# Fitting a minibinder to a bacterial histidine kinase

A phenylalanine stands out from a helix of the target, a histidine kinase from Negativicutes (possibly just one domain of it). Near this aromatic ring lie a methionine-bearing loop and several charged side chains. Every structure and binding outcome here is computed, and none is measured in the laboratory.

Target: MDFEKDELQTQILDNMPYGVYCLDPTRTIKYWSKGAEMISGYSAEEMIGRHCYENWLDHIDNQGVHLCKTMCPMTATMFDGKPRKAKVWLKAKNGARVPVLVQTAPLYQDSKIVGAIEYFYQIEDL

Starting 93-residue binder: QKIKLDPDKYAGNPDALKAVAKELGMTDAQYDRAVKAAVYRFVSYWDGNPDESPDALYERFKARNGDNVPAVTRNVVPVELLVDIIEEVLAEQ

Predicted structure:
Amino acid sequence: MDFEKDELQTQILDNMPYGVYCLDPTRTIKYWSKGAEMISGYSAEEMIGRHCYENWLDHIDNQGVHLCKTMCPMTATMFDGKPRKAKVWLKAKNGARVPVLVQTAPLYQDSKIVGAIEYFYQIEDL
Amino acid sequence: QKIKLDPDKYAGNPDALKAVAKELGMTDAQYDRAVKAAVYRFVSYWDGNPDESPDALYERFKARNGDNVPAVTRNVVPVELLVDIIEEVLAEQ
């Protein structure tokens, strides 16, 4: 297999069924995967440069809490480096509520938190 | 009193929120307590109610984040929670 490293990483991300996106410390979206496009209906062009607090996805948990405005798991992970998991319903571009499992991880640069990653995938509404 | 602040106006701009809170009569000490209370509510949602006081919890997070605390706190503290606490404090004045 004779790909440049960046080409291989891009193909891996493009073919993942999971949605993946990244925030910097200002909650600016810096990356929006093909999986994120497929699940949410929002393109990378629409989302990169936006802020998650603009509430495009309007994540709601099973208690009815609107997480993007109050209890953002990405913000939690950026604050203490601890990964978070949550079952939420996102609001797709077409208005549909899509149940997803969200998992977060910190992004490090020079041993300091410089952002967070969120992975999400569609689940059945059990 | 019915002071109502629009959280969307201050999302991404915590310095403006601090300035308005102080203009409306909050002291620096009251504002700092409001920030710590917002952090405590935030942690309680994700991790359950800690036995630590808000001051102790905040100091532990400061120690973990080092010199990054002001930037992280300014940009990642949920402004909507902080607005709610500020409104509560101002309503009692």

Each candidate makes substitutions in the incumbent, the best binder so far, and is compared with it.

## Gly12 to Lys, Phe61 to Leu, Val76 to Ile, Leu81 to Trp

Q: Is this candidate a predicted improvement or a regression?

A: A regression. The binder's Phe61 and Val76 originally rest against target Phe79, and its Leu81 against target Met71. Reshaping them together may spoil the hydrophobic fit, but the candidate has no reliable placement to inspect.

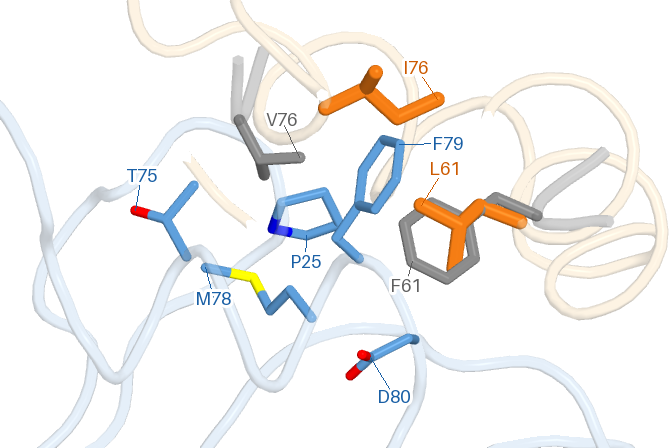
Val76 to Ile and Phe61 to Leu, overlaid on the incumbent's pose near target Phe79, with old side chains gray, new ones orange and target residues blue. The close-ups each come from a single predicted structure, whose polar contacts are dashed; some don't hold up in repeat predictions, and the text doesn't count them.

## Tyr45 to Thr, Phe61 to Ile

Q: Would these substitutions be a step backward?

A: Yes, predicted binding worsens. Tyr45, on the binder's second helix, hydrogen-bonds to target Asp61 and lies against target Leu67 and Met71. Threonine is probably too short to do both, though Ile61 may share the blame. No dependable pose emerges.

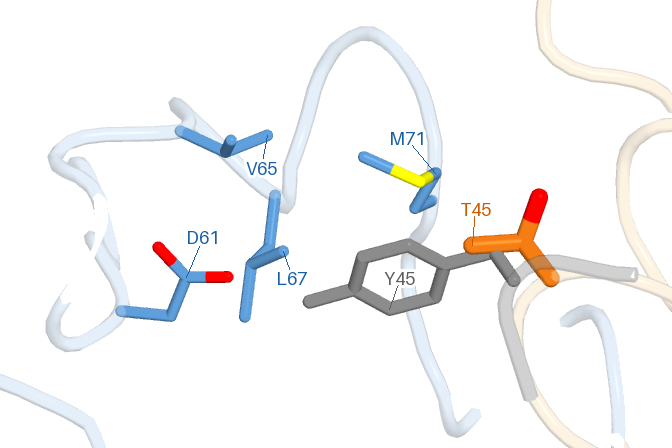
Tyr45 to Thr beside target Asp61, Leu67 and Met71.

## Tyr45 to Ser, Asp47 to Gly, Asp67 to Ala, Glu80 to Ala

Q: Does this set give better predicted affinity?

A: No, poorer affinity, and the docking is uncertain. Serine lacks tyrosine's ring, while glycine cannot make Asp47's salt bridges to target Lys82 and Arg84. Either loss could matter, as could shortening Glu80 beside target Thr70.

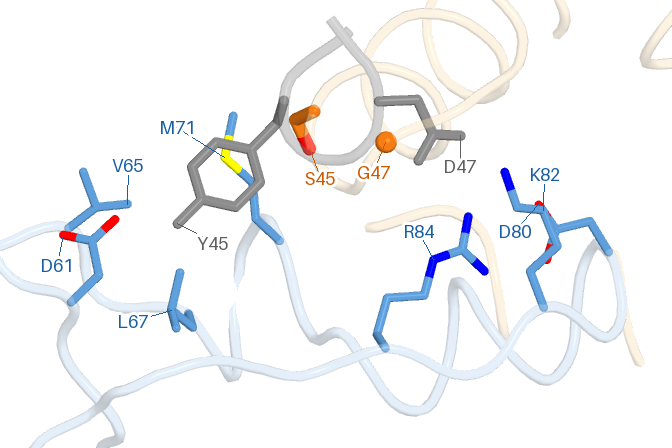
Tyr45 to Ser and Asp47 to Gly, with target Asp61, Met71, Lys82 and Arg84.

## Asp8 to Lys, Gly12 to Tyr, Trp46 to Tyr, Val76 to Phe

Q: Does modelled binding improve or regress here?

A: It regresses, with no trustworthy pose. Trp46 nestles among target Pro73, Ala76, Arg84 and Ala86 and hydrogen-bonds to the Met71 backbone, a geometry tyrosine may not match. Lys8 also reverses the charge that paired with target Lys69.

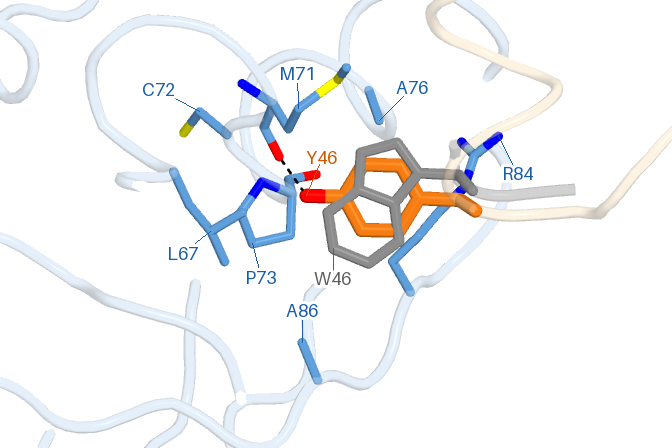
Trp46 to Tyr among target Met71, Pro73, Arg84 and Ala86.

## Arg60 to His, Phe61 to Ala

Q: Is this pair expected to set the binder back?

A: No, it is a predicted step forward and becomes the incumbent. Position 60, on the third helix, makes no lasting target contact either way. Ala61 still touches target Phe79, and binder Tyr45 gains contact with target Val65. Less bulk may let the helices settle closer, but neither substitution is tested alone.

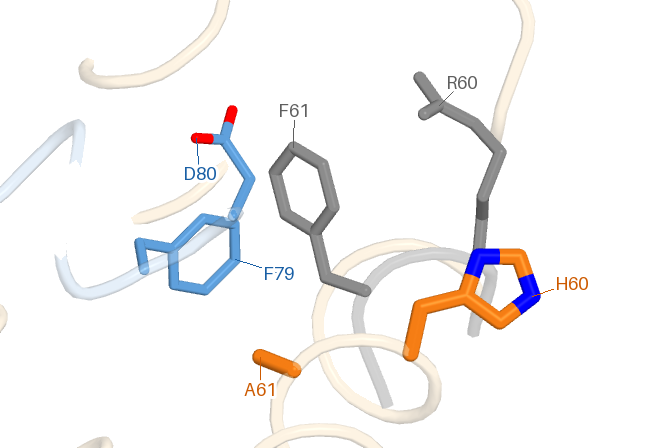
Phe61 to Ala and Arg60 to His near target Phe79 and Asp80.

## Arg64 to Ile, Leu81 to Val

Q: Does computed affinity rise with these substitutions?

A: No, it stays about equal, so the incumbent remains. Ile64 keeps arginine's contact with target Asp80 and adds target Ile113, while the shorter Val81 only grazes target Met71. Gain and loss may cancel.

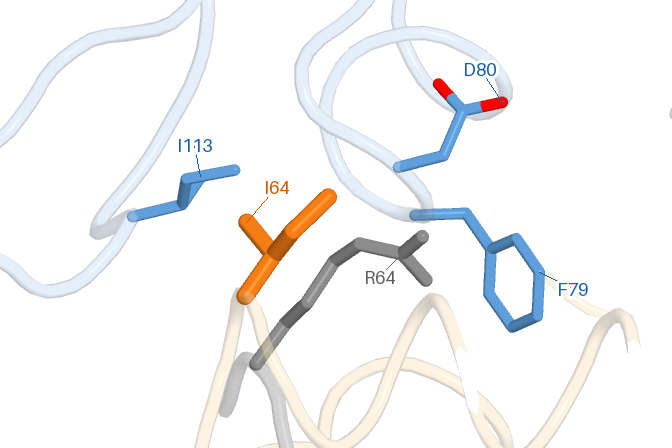
Arg64 to Ile beside target Asp80 and Ile113.

## Val43 to Asp, Arg64 to Phe

Q: Improvement or regression in predicted binding?

A: A large regression, without a credible pose. Val43 leans on target Phe79, so aspartate would put charge against a nonpolar ring. Phe64 also removes a positive charge beside target Asp80.

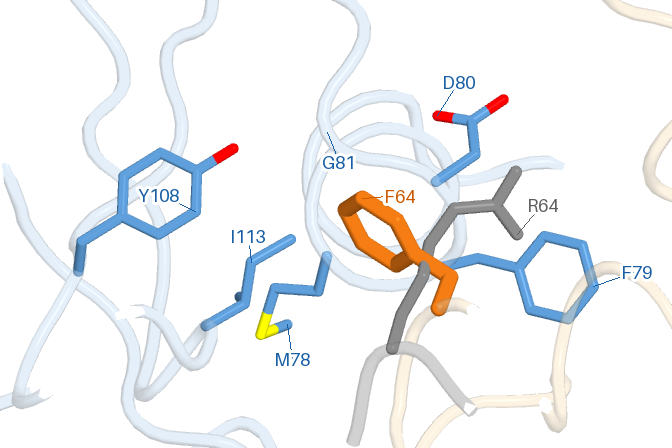
Arg64 to Phe near target Phe79, Asp80 and Ile113.

## Trp46 to Glu, Val76 to His

Q: Would this candidate lose ground?

A: Yes, predicted binding worsens sharply. Glutamate replaces the broad indole ring with a charge in largely hydrophobic surroundings, a plausible cause. Val76 touches target Thr75, but with the docking unresolved, histidine's effect there cannot be read.

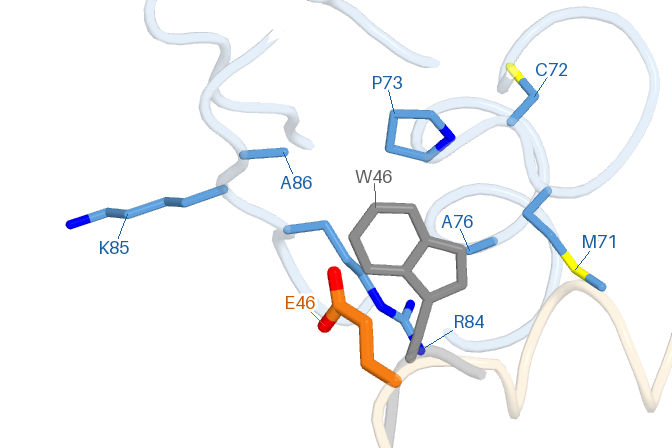
Trp46 to Glu, overlaid on the incumbent's pose among target Met71, Pro73 and Arg84.

## Phe42 to Trp, Leu81 to Glu

Q: Does this pair strengthen predicted affinity?

A: No, it weakens it. Trp42 retains target Met71, Thr75 and Ala76 and reaches Phe79, while Glu81 still meets target Met71. The contacts alone do not explain the decline. Crowding, or a charge beside methionine, might.

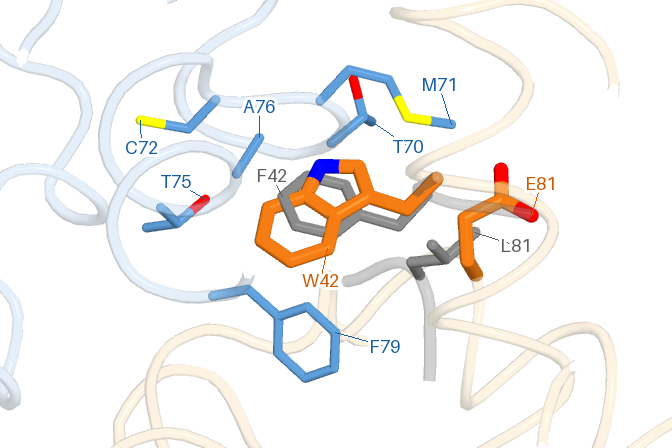
Phe42 to Trp and Leu81 to Glu around target Met71, Thr75 and Phe79.

## Asp47 to Leu, Arg64 to Tyr

Q: Is this a modelled gain or loss?

A: A loss, with no convincing placement. Leucine avoids Asp47's closeness to the like-charged target Asp80 but forfeits the salt bridges to target Lys82 and Arg84, probably a poor trade. Tyr64 may contribute too.

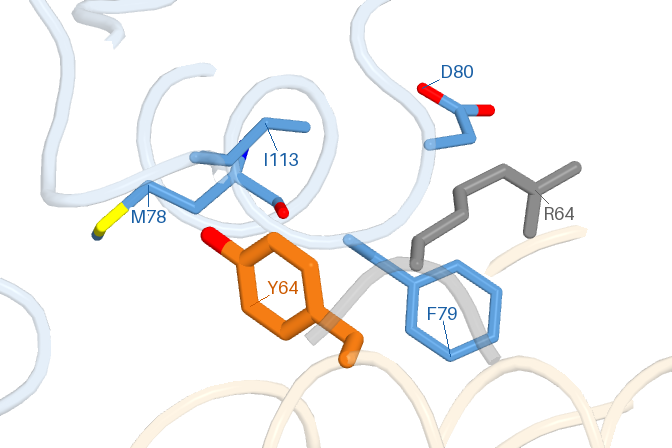
Arg64 to Tyr, overlaid on the incumbent's pose near target Asp80 and Ile113.

## Trp46 to Tyr, Ala61 to Phe

Q: Would these aromatics be a step backward?

A: Yes, expected binding worsens and the pose becomes unreliable. The starting binder docks with Phe61, so suspicion falls mainly on Tyr46, whose smaller ring may underfill the space by target Pro73 and Ala86.

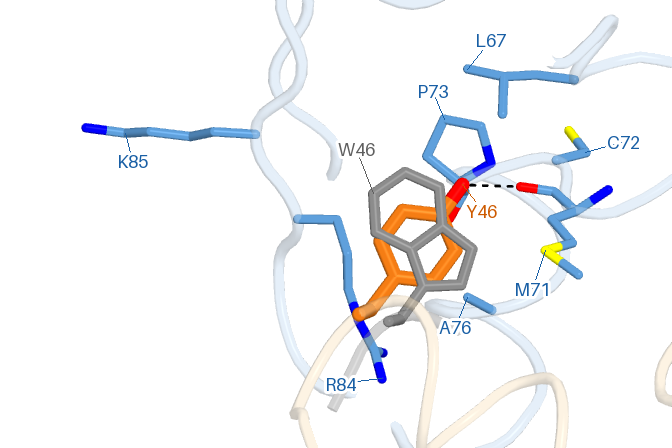
Trp46 to Tyr beside target Leu67, Met71 and Pro73.

## Gly12 to Ile, Tyr45 to Ile, Asn75 to His, Leu81 to Lys

Q: Does this candidate have better computed affinity?

A: No, far poorer, and it finds no clear pose. Tyr45 and Leu81 both cover target Met71, and losing the ring while adding a charge may disrupt that packing. Gly12 and Asn75 only brush the target beforehand.

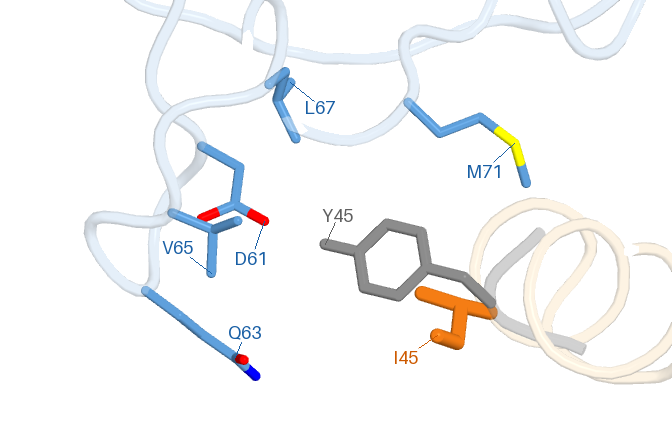
Tyr45 to Ile near target Asp61, Val65 and Met71.

## Phe42 to Ile, Tyr45 to Trp, Asn65 to Leu, Val76 to His

Q: Does predicted binding improve or regress with this set?

A: It improves greatly, and all four substitutions enter the incumbent. Ile42 preserves the contacts with target Met71, Thr75 and Ala76. Trp45 gives up the hydrogen bond to target Asp61 and lies against target Leu67 and Met71. Leu65 presses into target Met78, Phe79 and Ile113, a hydrophobic patch asparagine only skims.

On the fourth helix, valine's contact with target Thr75 gives way to a much wider one. His76 fits against target Leu23, Pro25, Arg27 and Met78 and hydrogen-bonds to the backbones of Asp24, Arg27 and Thr75. Its flat, polar ring seems suited to a recess that mixes greasy side chains with backbone groups. No substitution earns sole credit, and His76 has already appeared in a losing candidate, alongside Glu46.

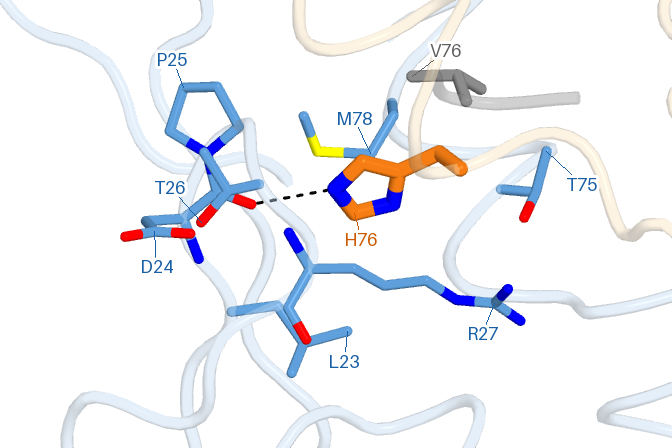
Val76 to His among target Leu23, Asp24, Pro25, Arg27 and Met78.

## Val43 to Thr, Asp47 to Asn, Pro78 to Ser, Leu81 to Gln

Q: Would these polar substitutions be a setback?

A: Yes, a severe one for predicted binding, leaving the docking uncertain. Neutral asparagine cannot form salt bridges with target Lys82 and Arg84. Ser78 and Gln81 also offer less nonpolar surface to target Thr70 and Met71, respectively.

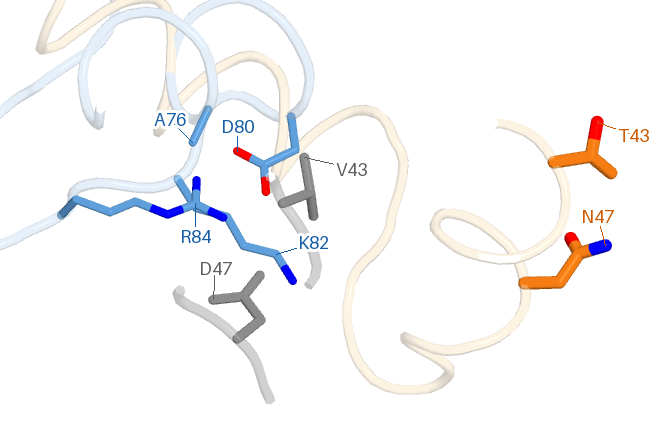
Asp47 to Asn and Val43 to Thr, overlaid on the incumbent's pose near target Asp80, Lys82 and Arg84.

## Ile42 to Leu, Asp47 to Asn, Leu65 to Ile, Asn75 to Asp

Q: Do these substitutions raise expected affinity?

A: No, it falls steeply, with no dependable pose. The charge at binder position 47 is again lost. Altered branching at positions 42 and 65 may also disturb their fit against target Met71 and Phe79.

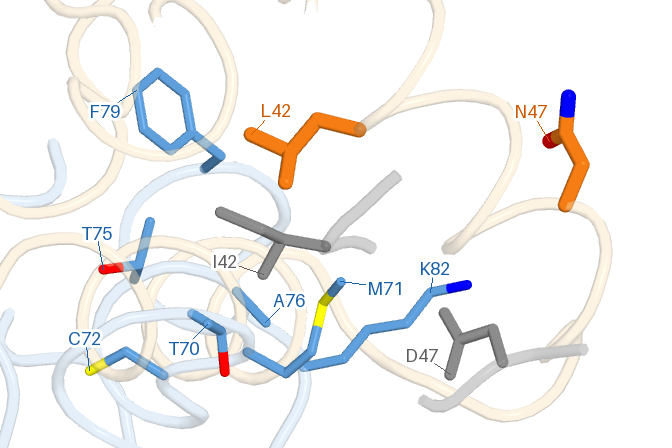
Asp47 to Asn and Ile42 to Leu, overlaid on the incumbent's pose near target Met71, Phe79 and Lys82.

## Gly66 to Pro, Glu80 to Gln

Q: Is this a predicted improvement or a regression?

A: A large regression. Glu80 rests against target Lys69, which Gln80 hardly reaches. Binder Leu65 loses target Met78, Phe79 and Ile113, although binder Ile42 and Val43 gain Phe79. Rigid proline may distort the loop next to Leu65.

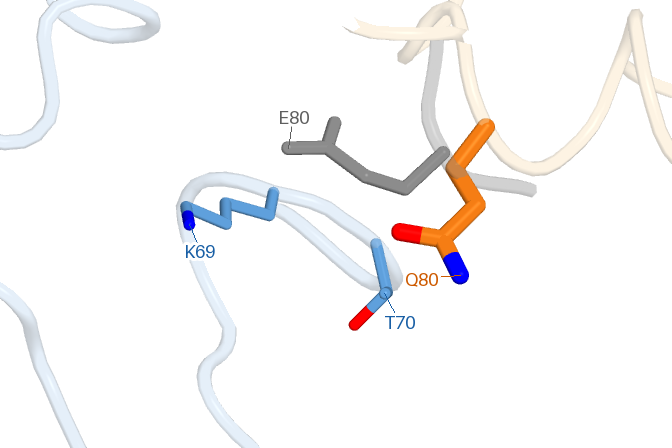
Glu80 to Gln beside target Lys69 and Thr70.

## What the target asks of a binder

The best design carries Ile42, Trp45, His60, Ala61, Leu65 and His76. It is predicted to bind far better than the start, with a confidently modelled interface.

Final binder: QKIKLDPDKYAGNPDALKAVAKELGMTDAQYDRAVKAAVYRIVSWWDGNPDESPDALYEHAKARLGDNVPAVTRNHVPVELLVDIIEEVLAEQ

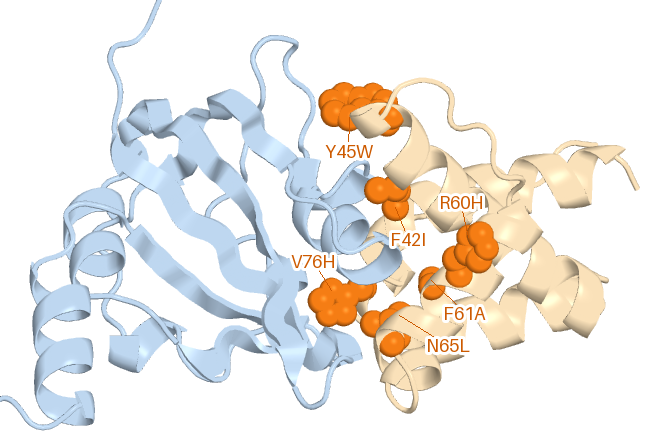
The final complex, target pale blue and binder pale orange, with side chains changed from the start as orange spheres.

The predictions favor nonpolar cover for two target residues. Met71 is met by binder Ile42, an aromatic ring at 45 and Leu81. Phe79 is surrounded by a small Ala61, Leu65 and neighboring valines. They also favor keeping Trp46 for its broad ring and backbone hydrogen bond, Asp47 facing target Lys82 and Arg84, and His76 against the target backbone around Pro25.

They disfavor replacing Trp46, removing the charge at 47 or the ring at 45, aromatics at 64, charges at 43 or 81, and proline at 66. Every candidate combines substitutions, so each of these preferences remains an inference.